# Designing a minibinder against a DUF1508 domain-containing protein

A tryptophan on an accessible strand marks the site on our target, a DUF1508 domain-containing protein from the Rhizobium/Agrobacterium group. Nearby runs a helix that mixes hydrophobic and acidic side chains.

The target sequence: MSSLSGYETHEGLSVRVEIFQIAGTDHWWLEVIDTNGRLTRWDAPFASEKDAYLEFCATVVIEGMREFTQ

Our 91-residue starting binder: QSEERAAILAVLFHFYRKFGFDFDDEEMREFFERYGPKLGEIFQKLMAMREEARKKKPPSKNKTSKRPPGATTKVLKKVLPIMEEFLKEIQ

Backbone model:
Amino acid sequence: MSSLSGYETHEGLSVRVEIFQIAGTDHWWLEVIDTNGRLTRWDAPFASEKDAYLEFCATVVIEGMREFTQ
Amino acid sequence: QSEERAAILAVLFHFYRKFGFDFDDEEMREFFERYGPKLGEIFQKLMAMREEARKKKPPSKNKTSKRPPGATTKVLKKVLPIMEEFLKEIQ
């Protein structure tokens, strides 16, 4: 699991960001889990953990934390 | 409007702090003073994109949502080079 994984609080809402690599690959996956267990999953991998984390940040900026929560 | 721009930049500074850049509130204010006018058109476009995205229905009430990789990053990339130029100057 990437050191970029963790809890992220924005707009007064919190989610857990998980950035991980499947063993034997150079591919990084991004998942975001809200406090109720709702899962947002990107359906193909990123080339780096930085790219995955940037996509999370971009989603917060453009779509907001409500994209992840209900 | 200026509050929303500040919120966007706070997320972007949070991103760069994860990669080892250490900067304080004074450096953030210097960024706003120096690059605010250059970012104005880009931020207006970003804020319009945010408003459009947030008017859409939530993607799903179900427990799992799927997203294509990199699409949202592509939208944000217009701001990133300006911010990186500033960060190089203070490092």
């Amino acid at each position: 699991m990437s050191s970029l994984s963790g809890y992220e609080t924005h707009e007064g809402l919190s989610v857990r960001v998980e950035i991980f690599q499947i063993a034997g690959t150079d591919h990084w996956w991004l998942e975001v889990i809200d406090t109720n267990g709702r899962l947002t999953r990107w359906d193909a991998p990123f080339a780096s953990e930085k790219d995955a984390y940037l996509e999370f940040c971009a989603t917060v900026v453009i779509e907001g934390m409500r994209e992840f929560t209900q | 409007q200026s509050e929303e721009r500040a919120a966007i930049l706070a997320v972007l500074f949070h991103f760069y702090r994860k990669f080892g850049f250490d900067f304080d509130d004074e450096e953030m204010r210097e960024f706003f003073e120096r690059y605010g006018p250059k970012l104005g058109e880009i931020f207006q476009k970003l804020m319009a994109m945010r408003e459009e995205a947030r008017k859409k229905k939530p993607p799903s009430k179900n427990k799992t949502s799927k997203r294509p990789p990199g699409a949202t990053t592509k939208v944000l990339k217009k701001v990133l080079p300006i911010m990186e130029e500033f960060l190089k100057e203070i490092q």

All structures and outcomes here are computed predictions, and measured binding might differ. Replacements are always in the binder, and each design is compared with its parent, the best design so far.

1. The K63P, R67K design is predicted to be a far stronger binder than the start, and becomes the parent. Proline keeps the backbone hydrogen bond to target L39. Lysine, like arginine before it, lies against target W42 and forms salt bridges with target E63 and E67. Binder K77 gains a salt bridge to target D51. Proline may stiffen the loop leading into the binder's strand, but we cannot credit either replacement alone.

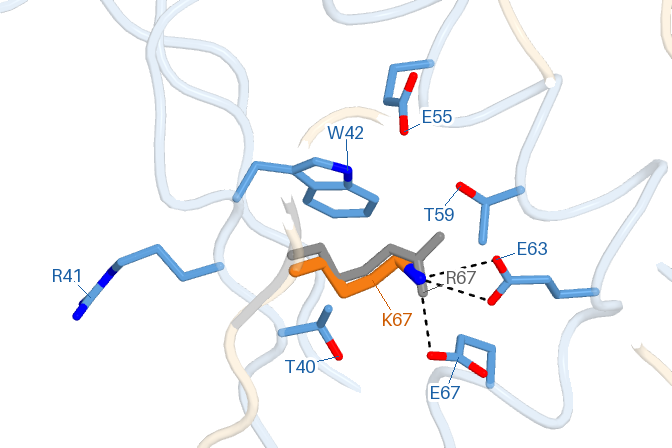
R67K near target W42, E63 and E67, with the old side chain gray, the new orange and target residues blue. Here and below, any dashes link polar atoms that lie close in one sampled model; some don't hold up in repeat predictions, and the text doesn't count them.

2. With H14M, F19W and R54H, predicted association deteriorates sharply. In the parent, H14 hydrogen-bonds to target E8 and Y53, F19 touches target L4 and K50, and R54 pairs with target E11. Methionine and histidine may be poor substitutes at the two polar positions, though the new binder cannot be placed reliably.

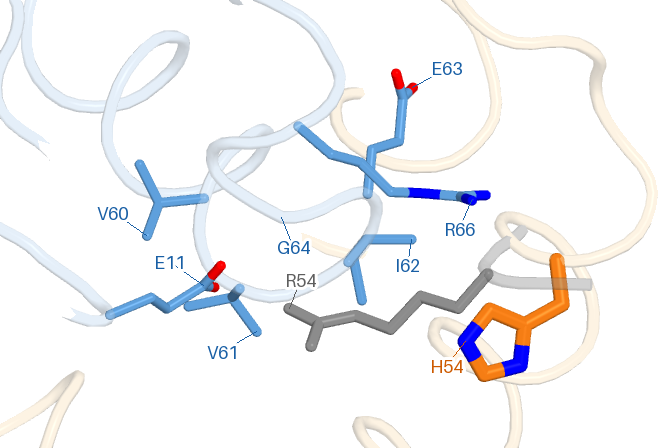
R54H, overlaid on the parent's pose, with target E11, V61 and E63.

3. P69T, T73I and L76A bring a large predicted impairment, leaving the binding arrangement uncertain. The original residues meet target A44 and F46, L54 and E55, and A58, respectively. Isoleucine lacks threonine's hydroxyl for bonding to target E55, which is one possible cost.

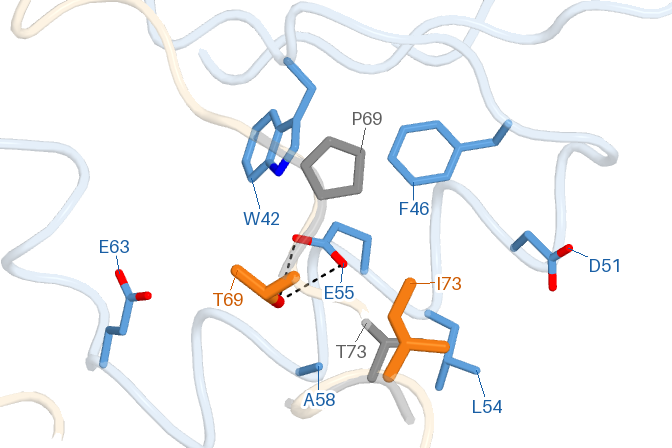
P69T and T73I with target F46, L54 and E55.

4. For I8Y, F19L and L80F, the prediction is much looser binding. Y8 only grazes target V61, where isoleucine packs, and F80 loses leucine's contact with target L54. L19 still reaches target L4 and K50. The new aromatic rings may fit this helix less well than branched aliphatic chains.

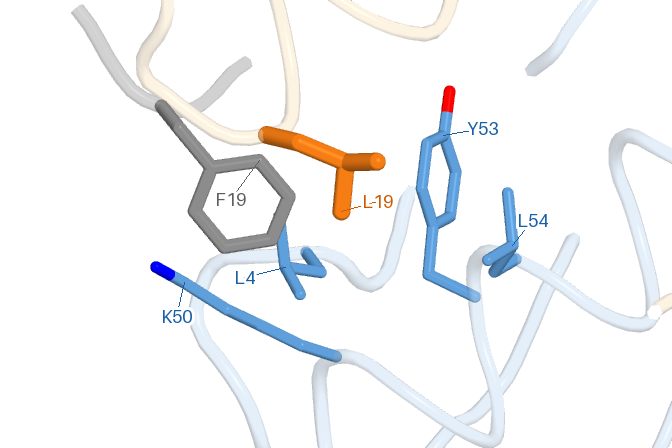
F19L with target L4, K50 and Y53.

5. The V11R, M49L design looks far worse than the parent in prediction, with no dependable placement. The parent's V11 rests on target C57 and V61, and its M49 on target I62. Putting a long, charged arginine into a nonpolar contact is a plausible problem.

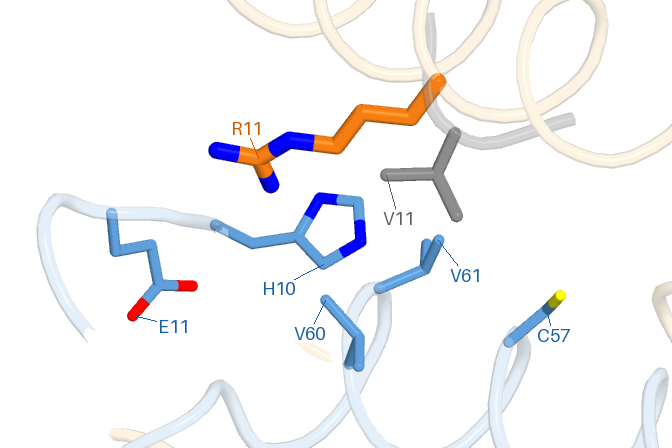
V11R with target C57, V60 and V61.

6. In the presence of K55D and K67H, modelled binding appears about the same, so the parent stays. Position 55 has no lasting target contact either way. H67 gives up lysine's salt bridges and hydrogen-bonds to target D43. The backbone pairing between the strands is lost, but binder K66 picks up target W42 and E63, perhaps compensating.

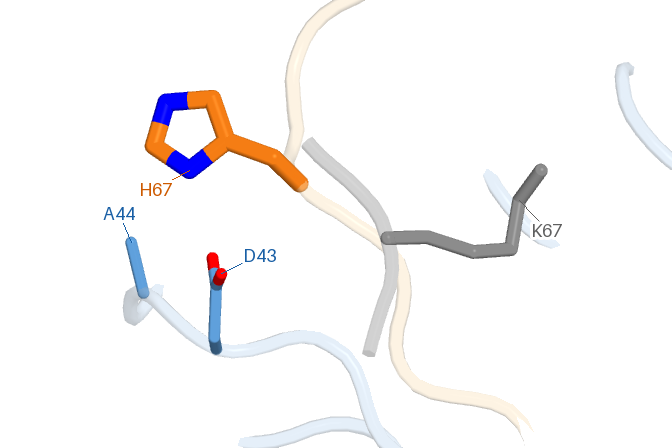
K67H with target D43 and A44, the parent overlaid on the new pose.

7. The F15I, K61T design is predicted to bind far more weakly, and its position on the target is unresolved. In the parent, F15 on the first helix spans target K50, Y53, L54 and C57, whereas K61 merely brushes target Q70. That makes the phenylalanine replacement the likelier cause.

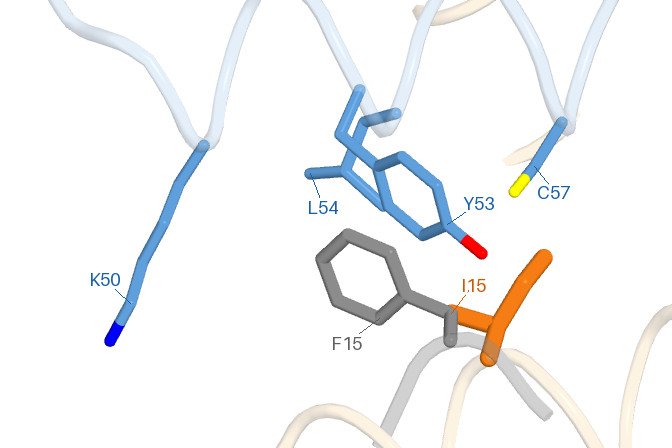
F15I with target K50, Y53, L54 and C57.

8. With F19Y and R54Q, computed association falls steeply. Tyrosine preserves the packing on target L4 and K50. Glutamine, shorter and neutral, loses arginine's salt bridge to target E11 and its hydrogen bonds to the backbone of target V60, V61 and I62. This may loosen the second helix's hold.

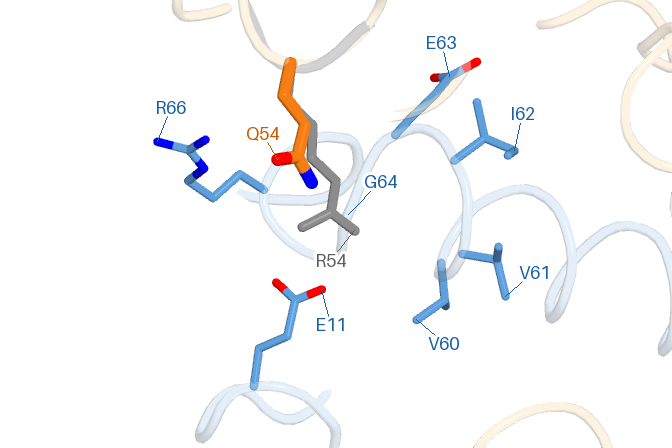
R54Q with target E11, V60, V61 and I62.

9. I8A, P68A and E84K give a large expected impairment. The parent's I8 packs against target V61, while its P68 and E84 hardly reach the target. The alanines could remove hydrophobic contact and loop rigidity, but there is no trustworthy complex to inspect.

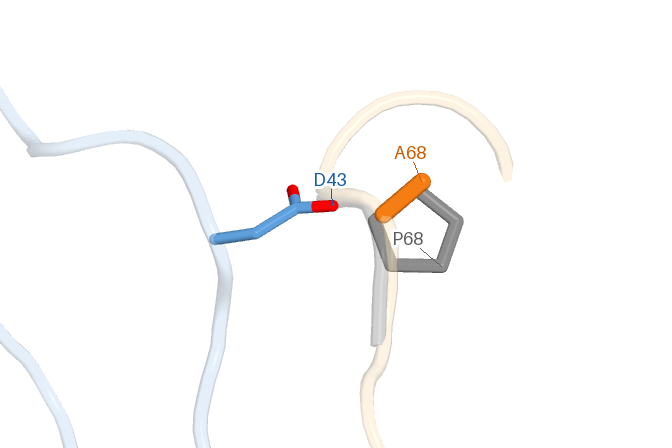
P68A with target D43.

10. For F15W, K56E and K77R, the modelled grip is much looser. Tryptophan touches the same target residues as phenylalanine, position 56 stays off the interface, and arginine retains the salt bridge to target D51. The contacts do not explain this loss.

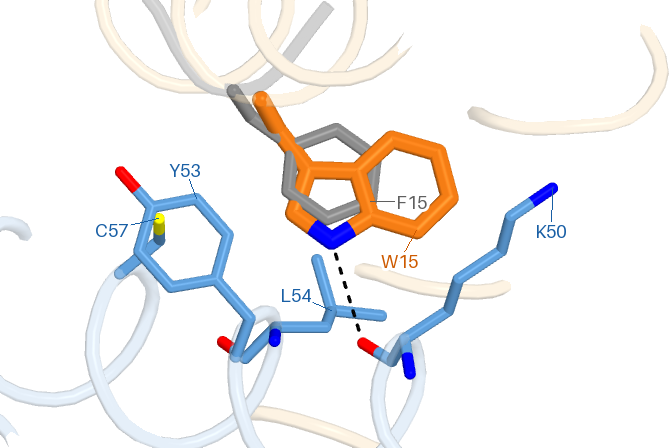
F15W with target K50, Y53, L54 and C57.

11. The F19L, R50Q, N62G design looks like a better binder in prediction, and becomes the parent. L19 still covers target L4 and K50, Q50 keeps the hydrogen bond to target V61's backbone, and G62 keeps its backbone bond to target R38. Binder R54 actually loses its salt bridge and some hydrogen bonds, so these are not indispensable, and the gain has no evident source. F19L also appears in design 4: a losing combination does not condemn every member.

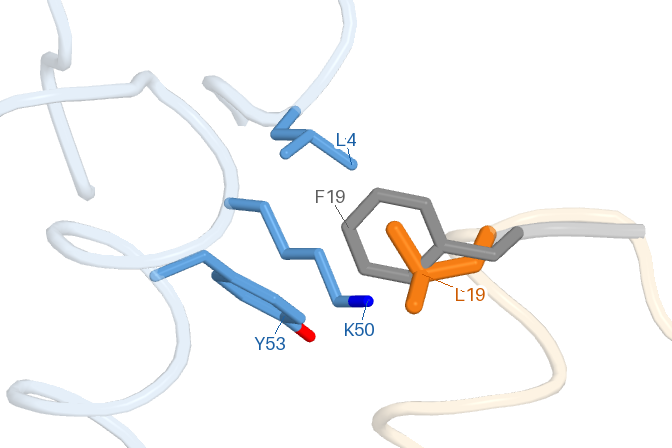
F19L with target L4, K50 and Y53.

12. In the presence of M49V, K66Y and L80G, predicted binding is greatly diminished. Y66 gains packing against target R41, but V49 scarcely reaches target I62, and G80 gives up target L54. Reduced hydrophobic coverage may be responsible, and glycine may also destabilize the third helix.

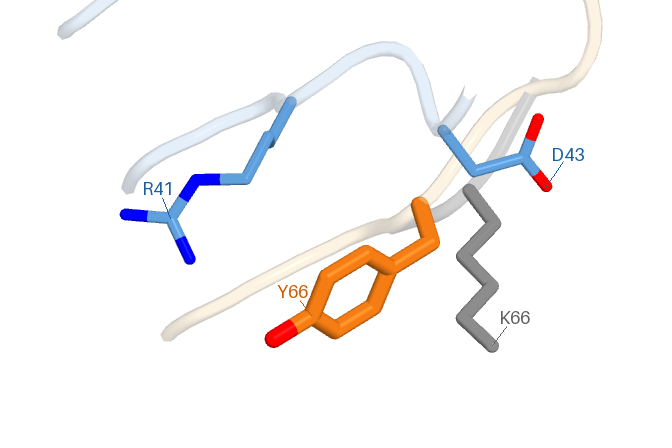
K66Y with target R41 and D43.

13. The F15G, M49F design is predicted to be weaker than the parent. F49 maintains methionine's contact with target I62, but glycine leaves the patch around target Y53 and C57 almost untouched. Binder V11, L12 and L19 make new contacts nearby, which may cushion the loss.

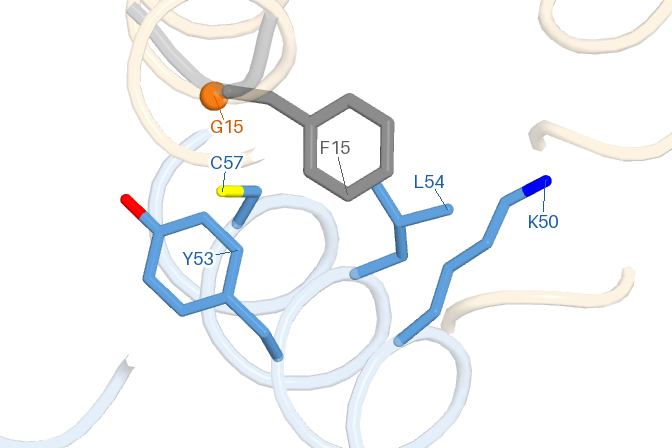
F15G with target K50, Y53, L54 and C57.

14. With T72I and E84L, modelled association worsens greatly. I72 keeps target A58 and adds I62, while binder A53 loses its contact with that isoleucine. L84 drops a glancing contact with target K50. Crowding near target I62 is possible, as is the loss of a weak charge attraction.

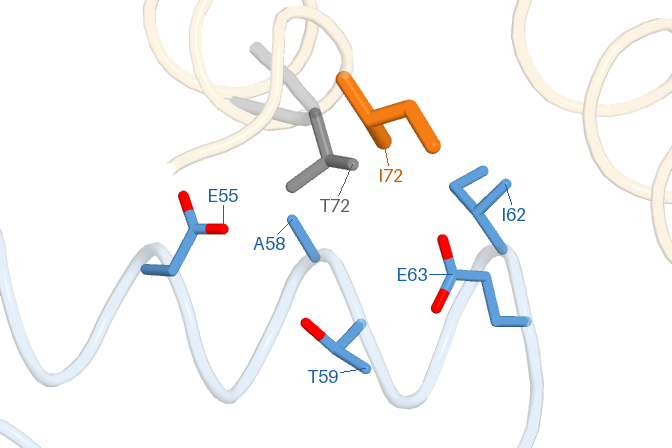
T72I with target A58, T59 and I62.

15. M49F, T64R and T72A bring a predicted improvement, and we carry them forward. F49 stays on target I62, and position 72 shifts from target A58 to I62. R64, like threonine, touches the target only lightly. Since M49F also appears in design 13, context matters; perhaps a large ring and a small alanine fit well together around this isoleucine.

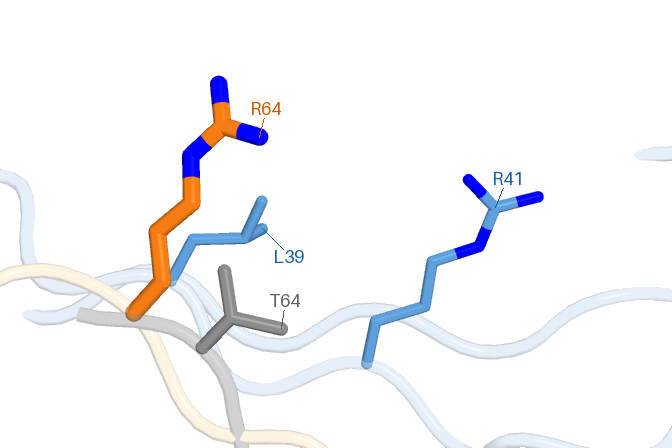
T64R with target L39 and R41.

16. The H14Y, F15L, P68V design looks far worse in prediction, and has no reliable binding geometry. It replaces the histidine bonded to target E8 and Y53, the neighboring ring that covers target Y53 and C57, and a peripheral proline. Disturbing both adjacent helix residues may be too costly.

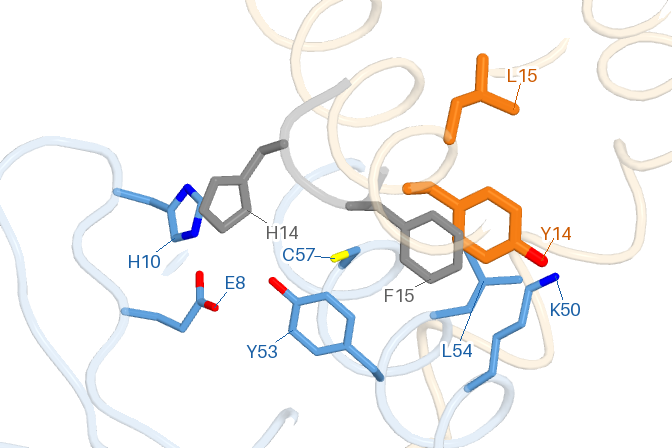
F15L and H14Y, overlaid on the parent's pose, with target E8, H10, Y53 and C57.

The best overall is design 15, carrying F19L, M49F, R50Q, N62G, K63P, T64R, R67K and T72A. It is predicted to bind far better than the start, with a confidently modelled interface.

Its sequence: QSEERAAILAVLFHFYRKLGFDFDDEEMREFFERYGPKLGEIFQKLMAFQEEARKKKPPSKGPRSKKPPGAATKVLKKVLPIMEEFLKEIQ

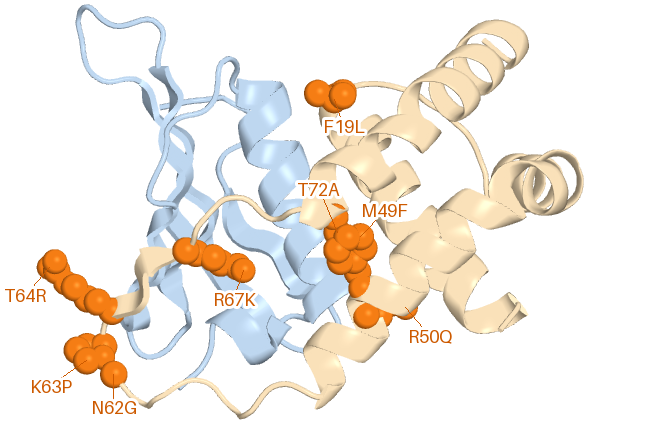
The final complex, with the target pale blue, the binder pale orange and changed side chains as orange spheres.

So what does this target want? On the binder's first helix, the predictions favor aliphatic I8 and V11 against target V61, hydrogen-bonding H14 beside target E8, phenylalanine at 15 and leucine at 19. Around target I62, they favor binder F49, Q50 and a small A72. On the third helix, they retain T73's hydroxyl for target E55, K77's charge for target D51, and leucines at 76 and 80. Along the strand, the favored design pairs backbones, with proline at 63 and lysine at 67 across target W42, although another arrangement fares similarly.

The predictions disfavor designs that replace binder F15 or R54, put charge at 11, or strip packing from the target's helix. Every replacement comes with others, so these are inferences from combinations.